Interviewer: How does the starting design, a 93-residue minibinder, sit on holo-[acyl-carrier-protein] synthase from Pseudomonadota?

Target: MIFGIGTDICDIRRLRATYARRGERFAEKVLGPQELEVFRYRLAKVEARGLSYLATRFSAKEAFSKAIGTGMRTPMSWRACQILNARSGKPEIRLHGPLAAWFEAQGLRAHVSVTDETDYAASFVVVETQET

Starting design: GEEERRVRAVVEMVADRFDELIFYIEFGLTEEVRRSLRLMREDIIRELRKMPPGQIRRVFAAVRASLIEEYGDDPAIQDLILRKLREIFAEAQ

Designer: The structures and the effects I describe are all computed predictions about the interface, not measurements. The binder's first helix makes most of the contacts: its Phe23, Tyr24 and Phe27 lie across a surface that includes target Leu15, Phe26, Phe58, Glu62 and Trp78. The second helix meets the target loop carrying Arg73 and Thr74. The third helix and the loop after it reach target Arg22 and Lys29.

Interviewer: Each change is made to the binder, on the best design so far, and compared with it. What does p.Arg17Pro do? Arg17 rests against target Met72 and Arg73 and hydrogen-bonds to the backbone of Met76.

Designer: The predicted effect is strongly negative, and no reliable binding pose emerges. Proline lacks the backbone amide hydrogen a helix needs, so it probably disrupts the first helix.

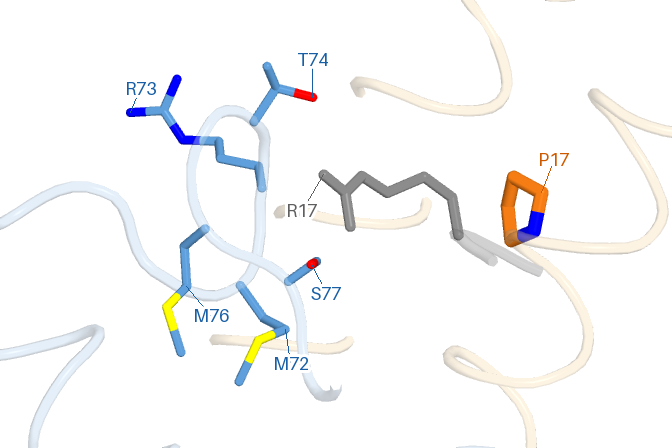
The p.Arg17Pro change, old side chain gray and new orange, with target Met72, Arg73 and Met76 in blue. Dashes in these pictures mark polar contacts in a single prediction; the text counts only contacts that most of the models share.

Interviewer: And p.Glu70Asp? Glu70, in the third helix, lies against target Lys29 and forms a salt bridge with it.

Designer: That is predicted to stabilize the complex, so it is carried forward. Asp70 keeps those contacts and adds a salt bridge to target Arg25, which also gains a backbone hydrogen bond with binder Glu69. The shorter acid seems to sit within reach of both positive charges.

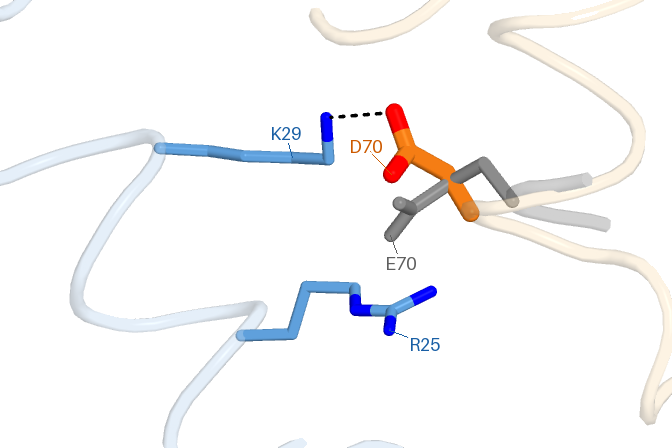
The p.Glu70Asp change beside target Arg25 and Lys29.

Interviewer: What about p.Glu20Val? In this design Glu20, on the first helix, touches target Met72.

Designer: The predicted effect is neutral, and Glu20 stays. Valine contacts target Met72 and Trp78, and binder Arg17 gains a hydrogen bond to target Thr74, but binder Glu69 loses its bond to target Arg25. The gains and the loss may cancel.

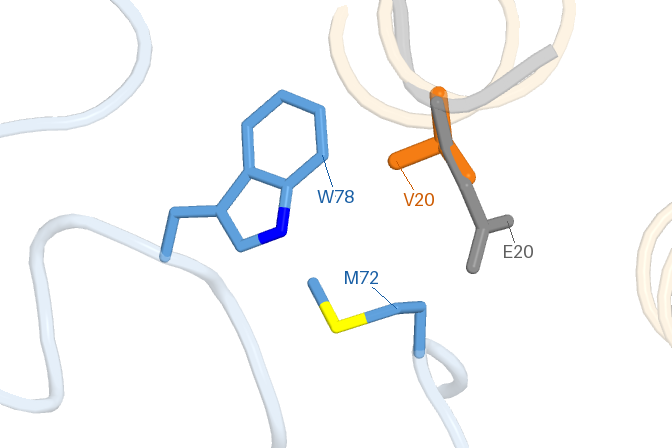
The p.Glu20Val change with target Met72 and Trp78.

Interviewer: Binder Glu26, late in the first helix, pairs with target Arg21 and Arg22 and leans on the latter. How does p.Glu26Asp fare?

Designer: Its predicted effect is positive, making this mutant the best design so far. Asp26 retains the salt bridges and now sits against target Thr18. A shorter side chain may fit the same charge more snugly against this target helix.

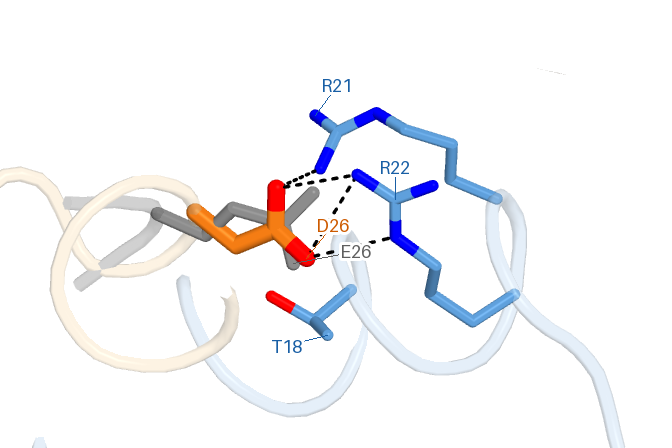
The p.Glu26Asp change near target Thr18, Arg21 and Arg22.

Interviewer: In the second helix, Asp43 hydrogen-bonds to the side chain and backbone of target Thr74. What happens with p.Asp43Leu?

Designer: It is predicted to destabilize the complex greatly, and the binder can no longer be placed with confidence. A leucine side chain cannot hydrogen-bond, which probably costs this helix its hold on the target loop.

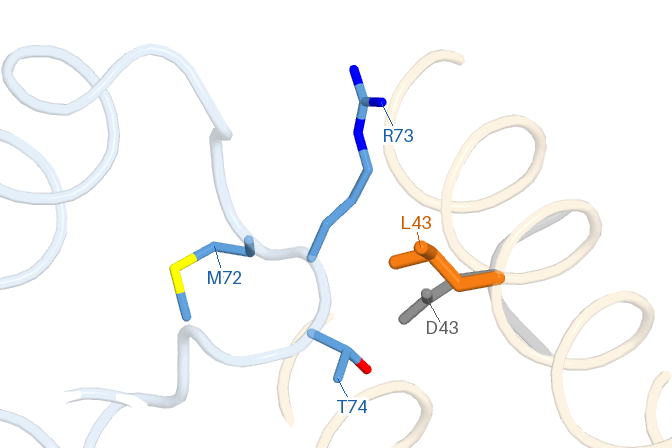
The p.Asp43Leu mutant laid onto the earlier design's pose, with target Met72, Arg73 and Thr74.

Interviewer: And p.Tyr71Gln? Tyr71, in the third helix, lies against target Arg22.

Designer: The predicted effect is large and negative, leaving the pose uncertain. An aromatic ring offers arginine a broad, flat face, which glutamine presumably cannot replace.

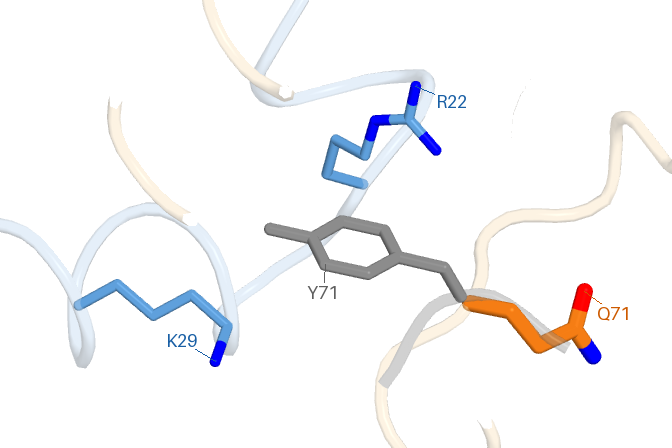
The p.Tyr71Gln mutant overlaid on the earlier design's pose, with target Arg22 and Lys29.

Interviewer: Asp16, on the first helix, makes a salt bridge with target Arg79. What does p.Asp16Phe do?

Designer: It is predicted to stabilize the complex greatly, and it joins the best design so far. Phe16 gives up the salt bridge and settles against target Met72, Ser77 and Trp78. Covering methionine and tryptophan with a ring is probably worth more than an ion pair competing with water. Binder Asp70 also comes to rest against target Arg25.

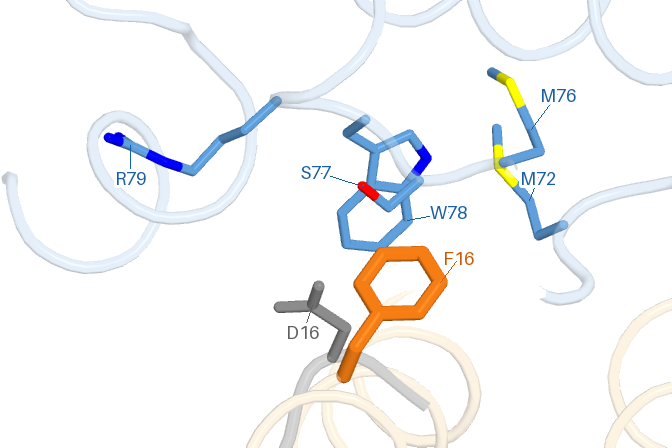
The p.Asp16Phe change among target Met72, Ser77, Trp78 and Arg79.

Interviewer: What about the reversal p.Asp70Glu? Asp70 now touches and pairs with target Arg25 and Lys29, and has a backbone hydrogen bond with Arg25.

Designer: The predicted effect is negative, so Asp70 stays. Glutamate keeps the Lys29 contacts and the backbone bond but loses the packing and salt bridge with Arg25, while binder Phe23 slips off target Val30. This again suggests that side-chain length matters here.

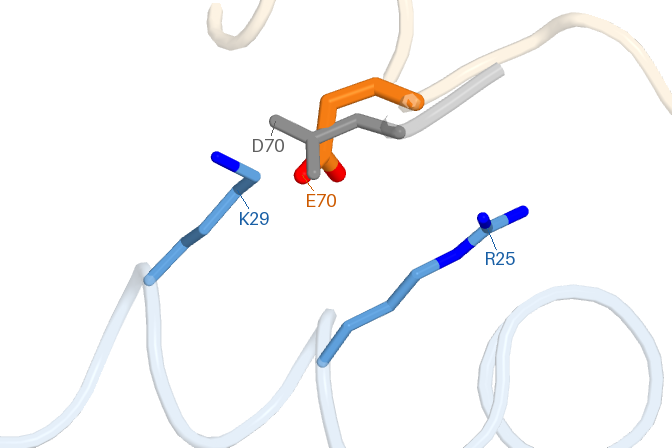
The p.Asp70Glu change with target Arg25 and Lys29.

Interviewer: And p.Phe16Asn, replacing the ring that lies on target Met72, Ser77 and Trp78?

Designer: This mutant has a strongly negative predicted effect. Asn16 only grazes Ser77. Contacts shift elsewhere too: binder Arg17 and Asp43 gain hydrogen bonds to the target backbone, while binder Asp43 and Asp70 lose salt bridges to target Arg73 and Arg25, respectively. With aspartate and asparagine both well behind phenylalanine, the site appears to want nonpolar bulk.

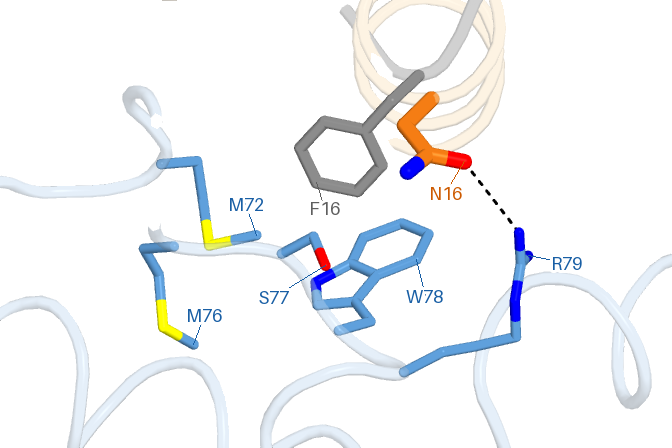
The p.Phe16Asn change near target Met72, Ser77 and Trp78.

Interviewer: Phe23, in the first helix, contacts target Phe26, Lys29, Val30 and Trp78. How does p.Phe23Tyr compare?

Designer: The prediction is about the same, and Phe23 is retained. Tyrosine loses Val30 but keeps the others, so the shared ring probably does most of the work.

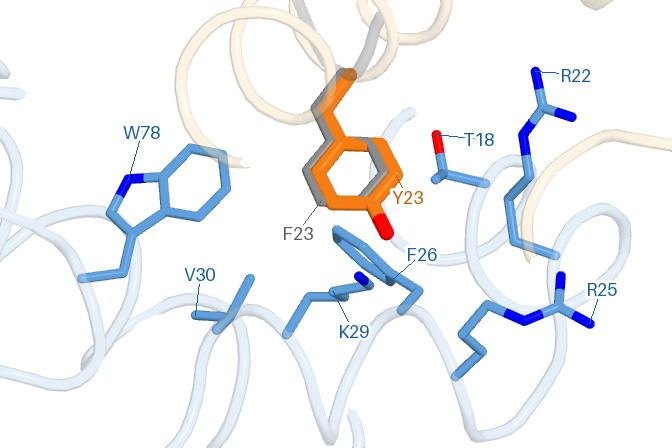
The p.Phe23Tyr change among target Phe26, Lys29, Val30 and Trp78.

Interviewer: Next to it, binder Tyr24 rests on target Glu62 and hydrogen-bonds to it. What of p.Tyr24Asp?

Designer: That is predicted to destabilize the complex severely, with no dependable pose. It removes both the ring and the hydrogen-bond donor, and the new negative charge would likely repel Glu62.

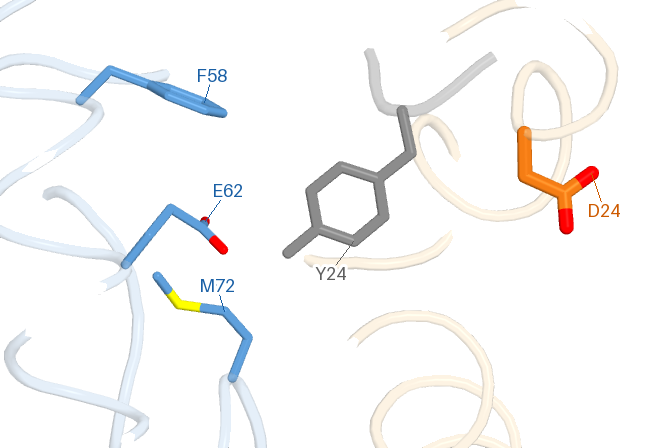
The p.Tyr24Asp mutant laid onto the earlier design's pose, with target Phe58, Glu62 and Met72.

Interviewer: And p.Asp26Trp? Asp26 touches target Thr18 and pairs with Arg21 and Arg22.

Designer: Here the predicted effect is negative. Tryptophan lies against Thr18 and Arg22 without the salt bridges. Target Arg22 also changes partners, leaving binder Tyr71 and Asp74 for Asp73 and a backbone bond with Asp70, which itself stops resting on target Arg25. The lost charge and this rearrangement may together explain the cost.

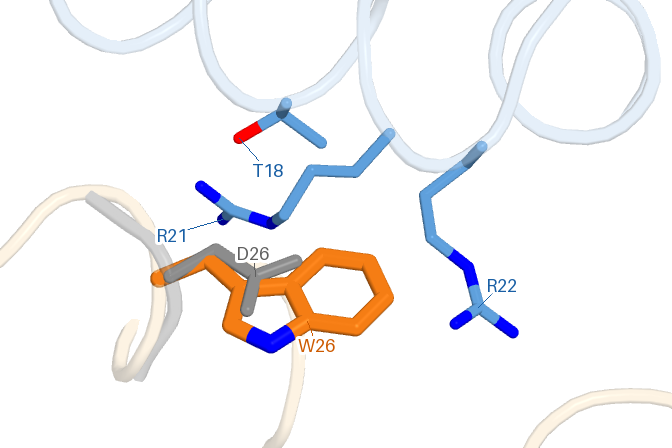
The p.Asp26Trp change beside target Thr18, Arg21 and Arg22.

Interviewer: What does p.Phe23Glu do, where the ring meets target Phe26, Lys29, Val30 and Trp78?

Designer: Its predicted effect is strongly negative, and no convincing bound arrangement remains. Despite the nearby lysine, this patch is mostly nonpolar, so trading a ring for a buried charge is probably costly.

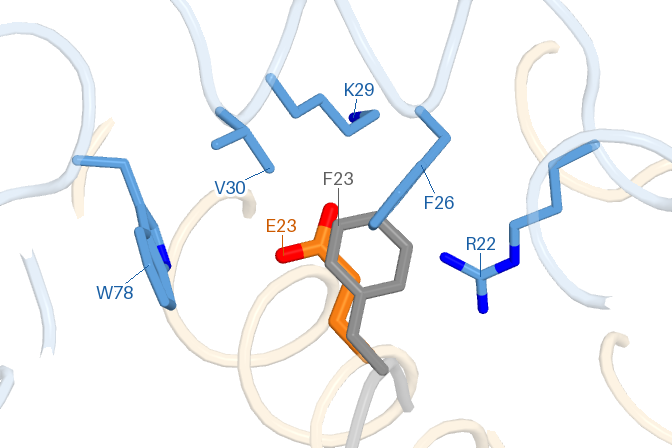
The p.Phe23Glu change with target Phe26, Lys29, Val30 and Trp78.

Interviewer: How about p.Asp26Tyr, again replacing the acid that contacts target Thr18, Arg21 and Arg22?

Designer: Predicted stability is essentially unchanged, so Asp26 stays. Tyrosine lies against all of those residues, perhaps making up for the salt bridges. The surroundings shift much as with tryptophan, except that binder Tyr71 stays on target Arg22. That, and the contact with Arg21, may be why the rings fare differently.

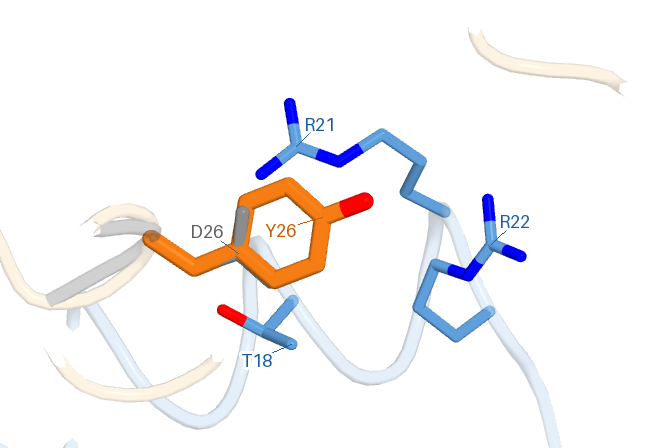
The p.Asp26Tyr change near target Thr18, Arg21 and Arg22.

Interviewer: And p.Glu69Gln? Glu69, in the third helix, just brushes target Arg25.

Designer: The predicted effect is neutral, and the change is not kept. Gln69 makes no lasting contact with the target, so this side chain seems peripheral.

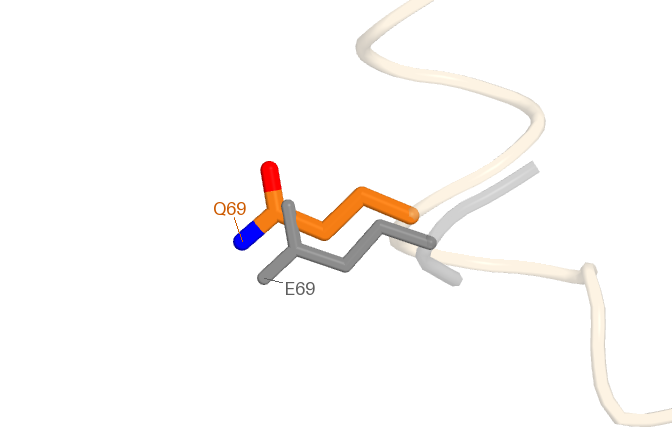
The p.Glu69Gln change, with no target residue close enough to draw.

Interviewer: Binder Glu20 now touches both target Met72 and Trp78. What does p.Glu20Val do in this setting?

Designer: This time it is predicted to stabilize the complex, and it is carried forward. Valine touches the same residues. Binder Arg17 gains contact with target Arg73, binder Arg46 is no longer near that like charge, and binder Phe23 loses target Val30. Phe16 now sits a helical turn away and may form a continuous nonpolar patch with valine. Position 26 has also changed since the neutral result, though, so that explanation is not isolated.

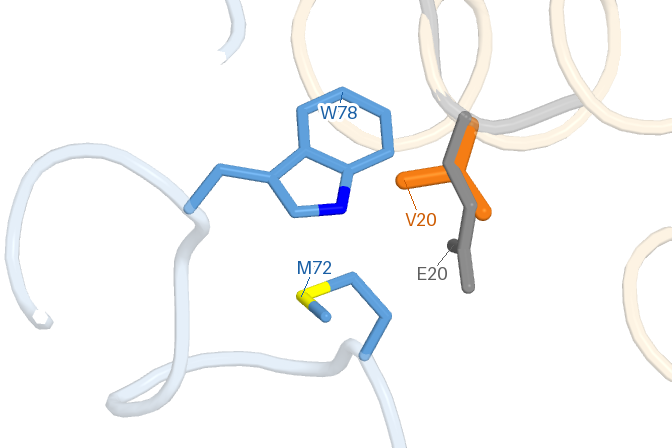
The p.Glu20Val change beside target Met72 and Trp78.

Interviewer: Binder Arg17 lies against target Arg73, positive charge near positive charge. What happens with p.Arg17Gln?

Designer: It makes little predicted difference, and Arg17 remains. Glutamine still touches Arg73, removes the like charge and hydrogen-bonds to the backbone of target Met72. Those contacts don't explain the lack of a gain, but the tolerance fits the idea that proline's problem is the helix backbone.

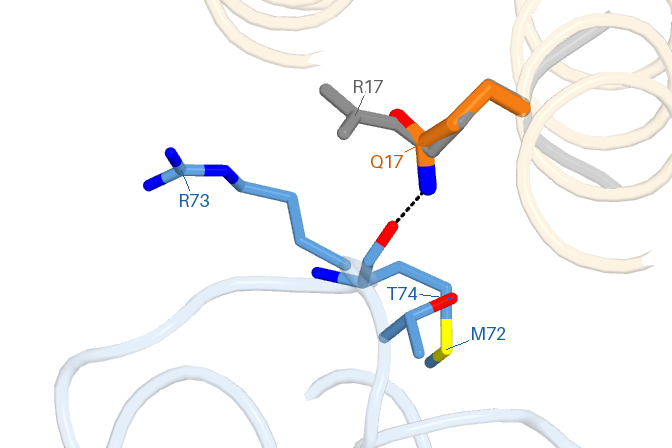
The p.Arg17Gln change with target Met72, Arg73 and Thr74.

Interviewer: Phe27 ends the first helix, against target Arg14, Leu15, Thr18, Phe26 and Phe58. And p.Phe27Met?

Designer: The predicted effect is neutral, so Phe27 stays. Methionine keeps Arg14, Leu15 and Phe58 and adds a backbone hydrogen bond with Arg14, while binder Arg46 comes near target Arg73 again. A flexible nonpolar chain apparently can stand in for this ring.

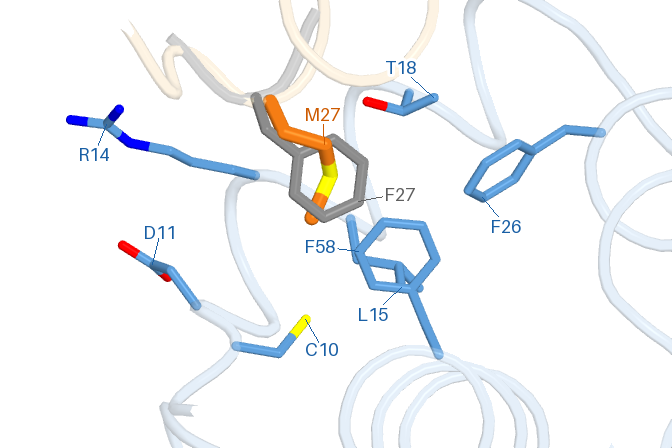
The p.Phe27Met change among target Arg14, Leu15, Thr18, Phe26 and Phe58.

Interviewer: What about p.Val20Ile, where valine sits on target Met72 and Trp78?

Designer: It is predicted to destabilize the complex. Isoleucine touches the same residues, and binder Arg46 approaches target Arg73. That approach also occurs in the neutral p.Phe27Met mutant, so the contacts don't settle the cause. The extra carbon may crowd the site.

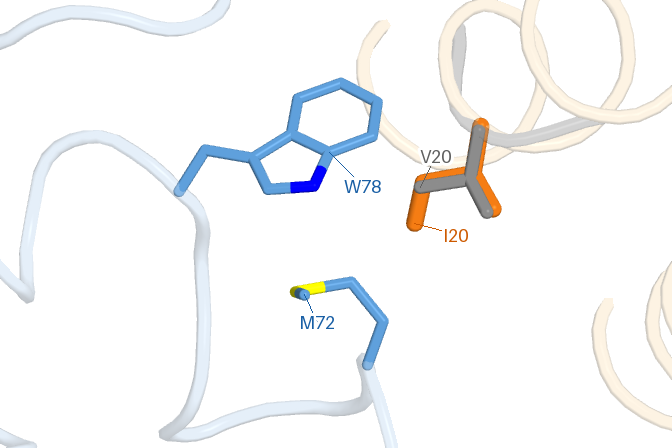
The p.Val20Ile change near target Met72 and Trp78.

Interviewer: Which design comes out best overall?

Designer: The one carrying p.Asp16Phe + p.Glu20Val + p.Glu26Asp + p.Glu70Asp. Relative to the start, the predicted effect is strongly positive, and the interface is modelled with confidence.

Its sequence: GEEERRVRAVVEMVAFRFDVLIFYIDFGLTEEVRRSLRLMREDIIRELRKMPPGQIRRVFAAVRASLIEDYGDDPAIQDLILRKLREIFAEAQ

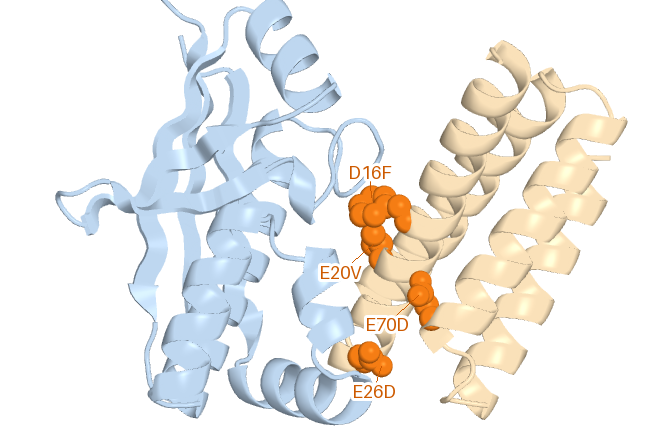
The whole final complex, target pale blue and binder pale orange, with side chains that differ from the start as orange spheres.

Interviewer: So what does this target want from a binder?

Designer: The predictions favor a largely nonpolar face on the first helix. Binder Phe16 and a compact Val20 cover target Met72 and Trp78. Position 23 suits a ring, either phenylalanine or tyrosine, while 27 accepts phenylalanine or methionine. Binder Tyr24 supplies a ring and a hydrogen bond for target Glu62.

Around that face, they favor partners for the target's positive charges: binder Asp70 by target Arg25 and Lys29, Asp43 by the target's Arg73 loop, and Tyr71 against target Arg22. At binder position 26, aspartate and tyrosine do about equally well, and positions 17 and 69 tolerate glutamine.

They disfavor proline within the first helix, small polar residues at 16, acids at 23 or 24, leucine at 43 and glutamine at 71. Size also seems to matter when the chemistry is similar: the predictions prefer aspartate to glutamate at 26 and 70, tyrosine to tryptophan at 26, and valine to isoleucine at 20.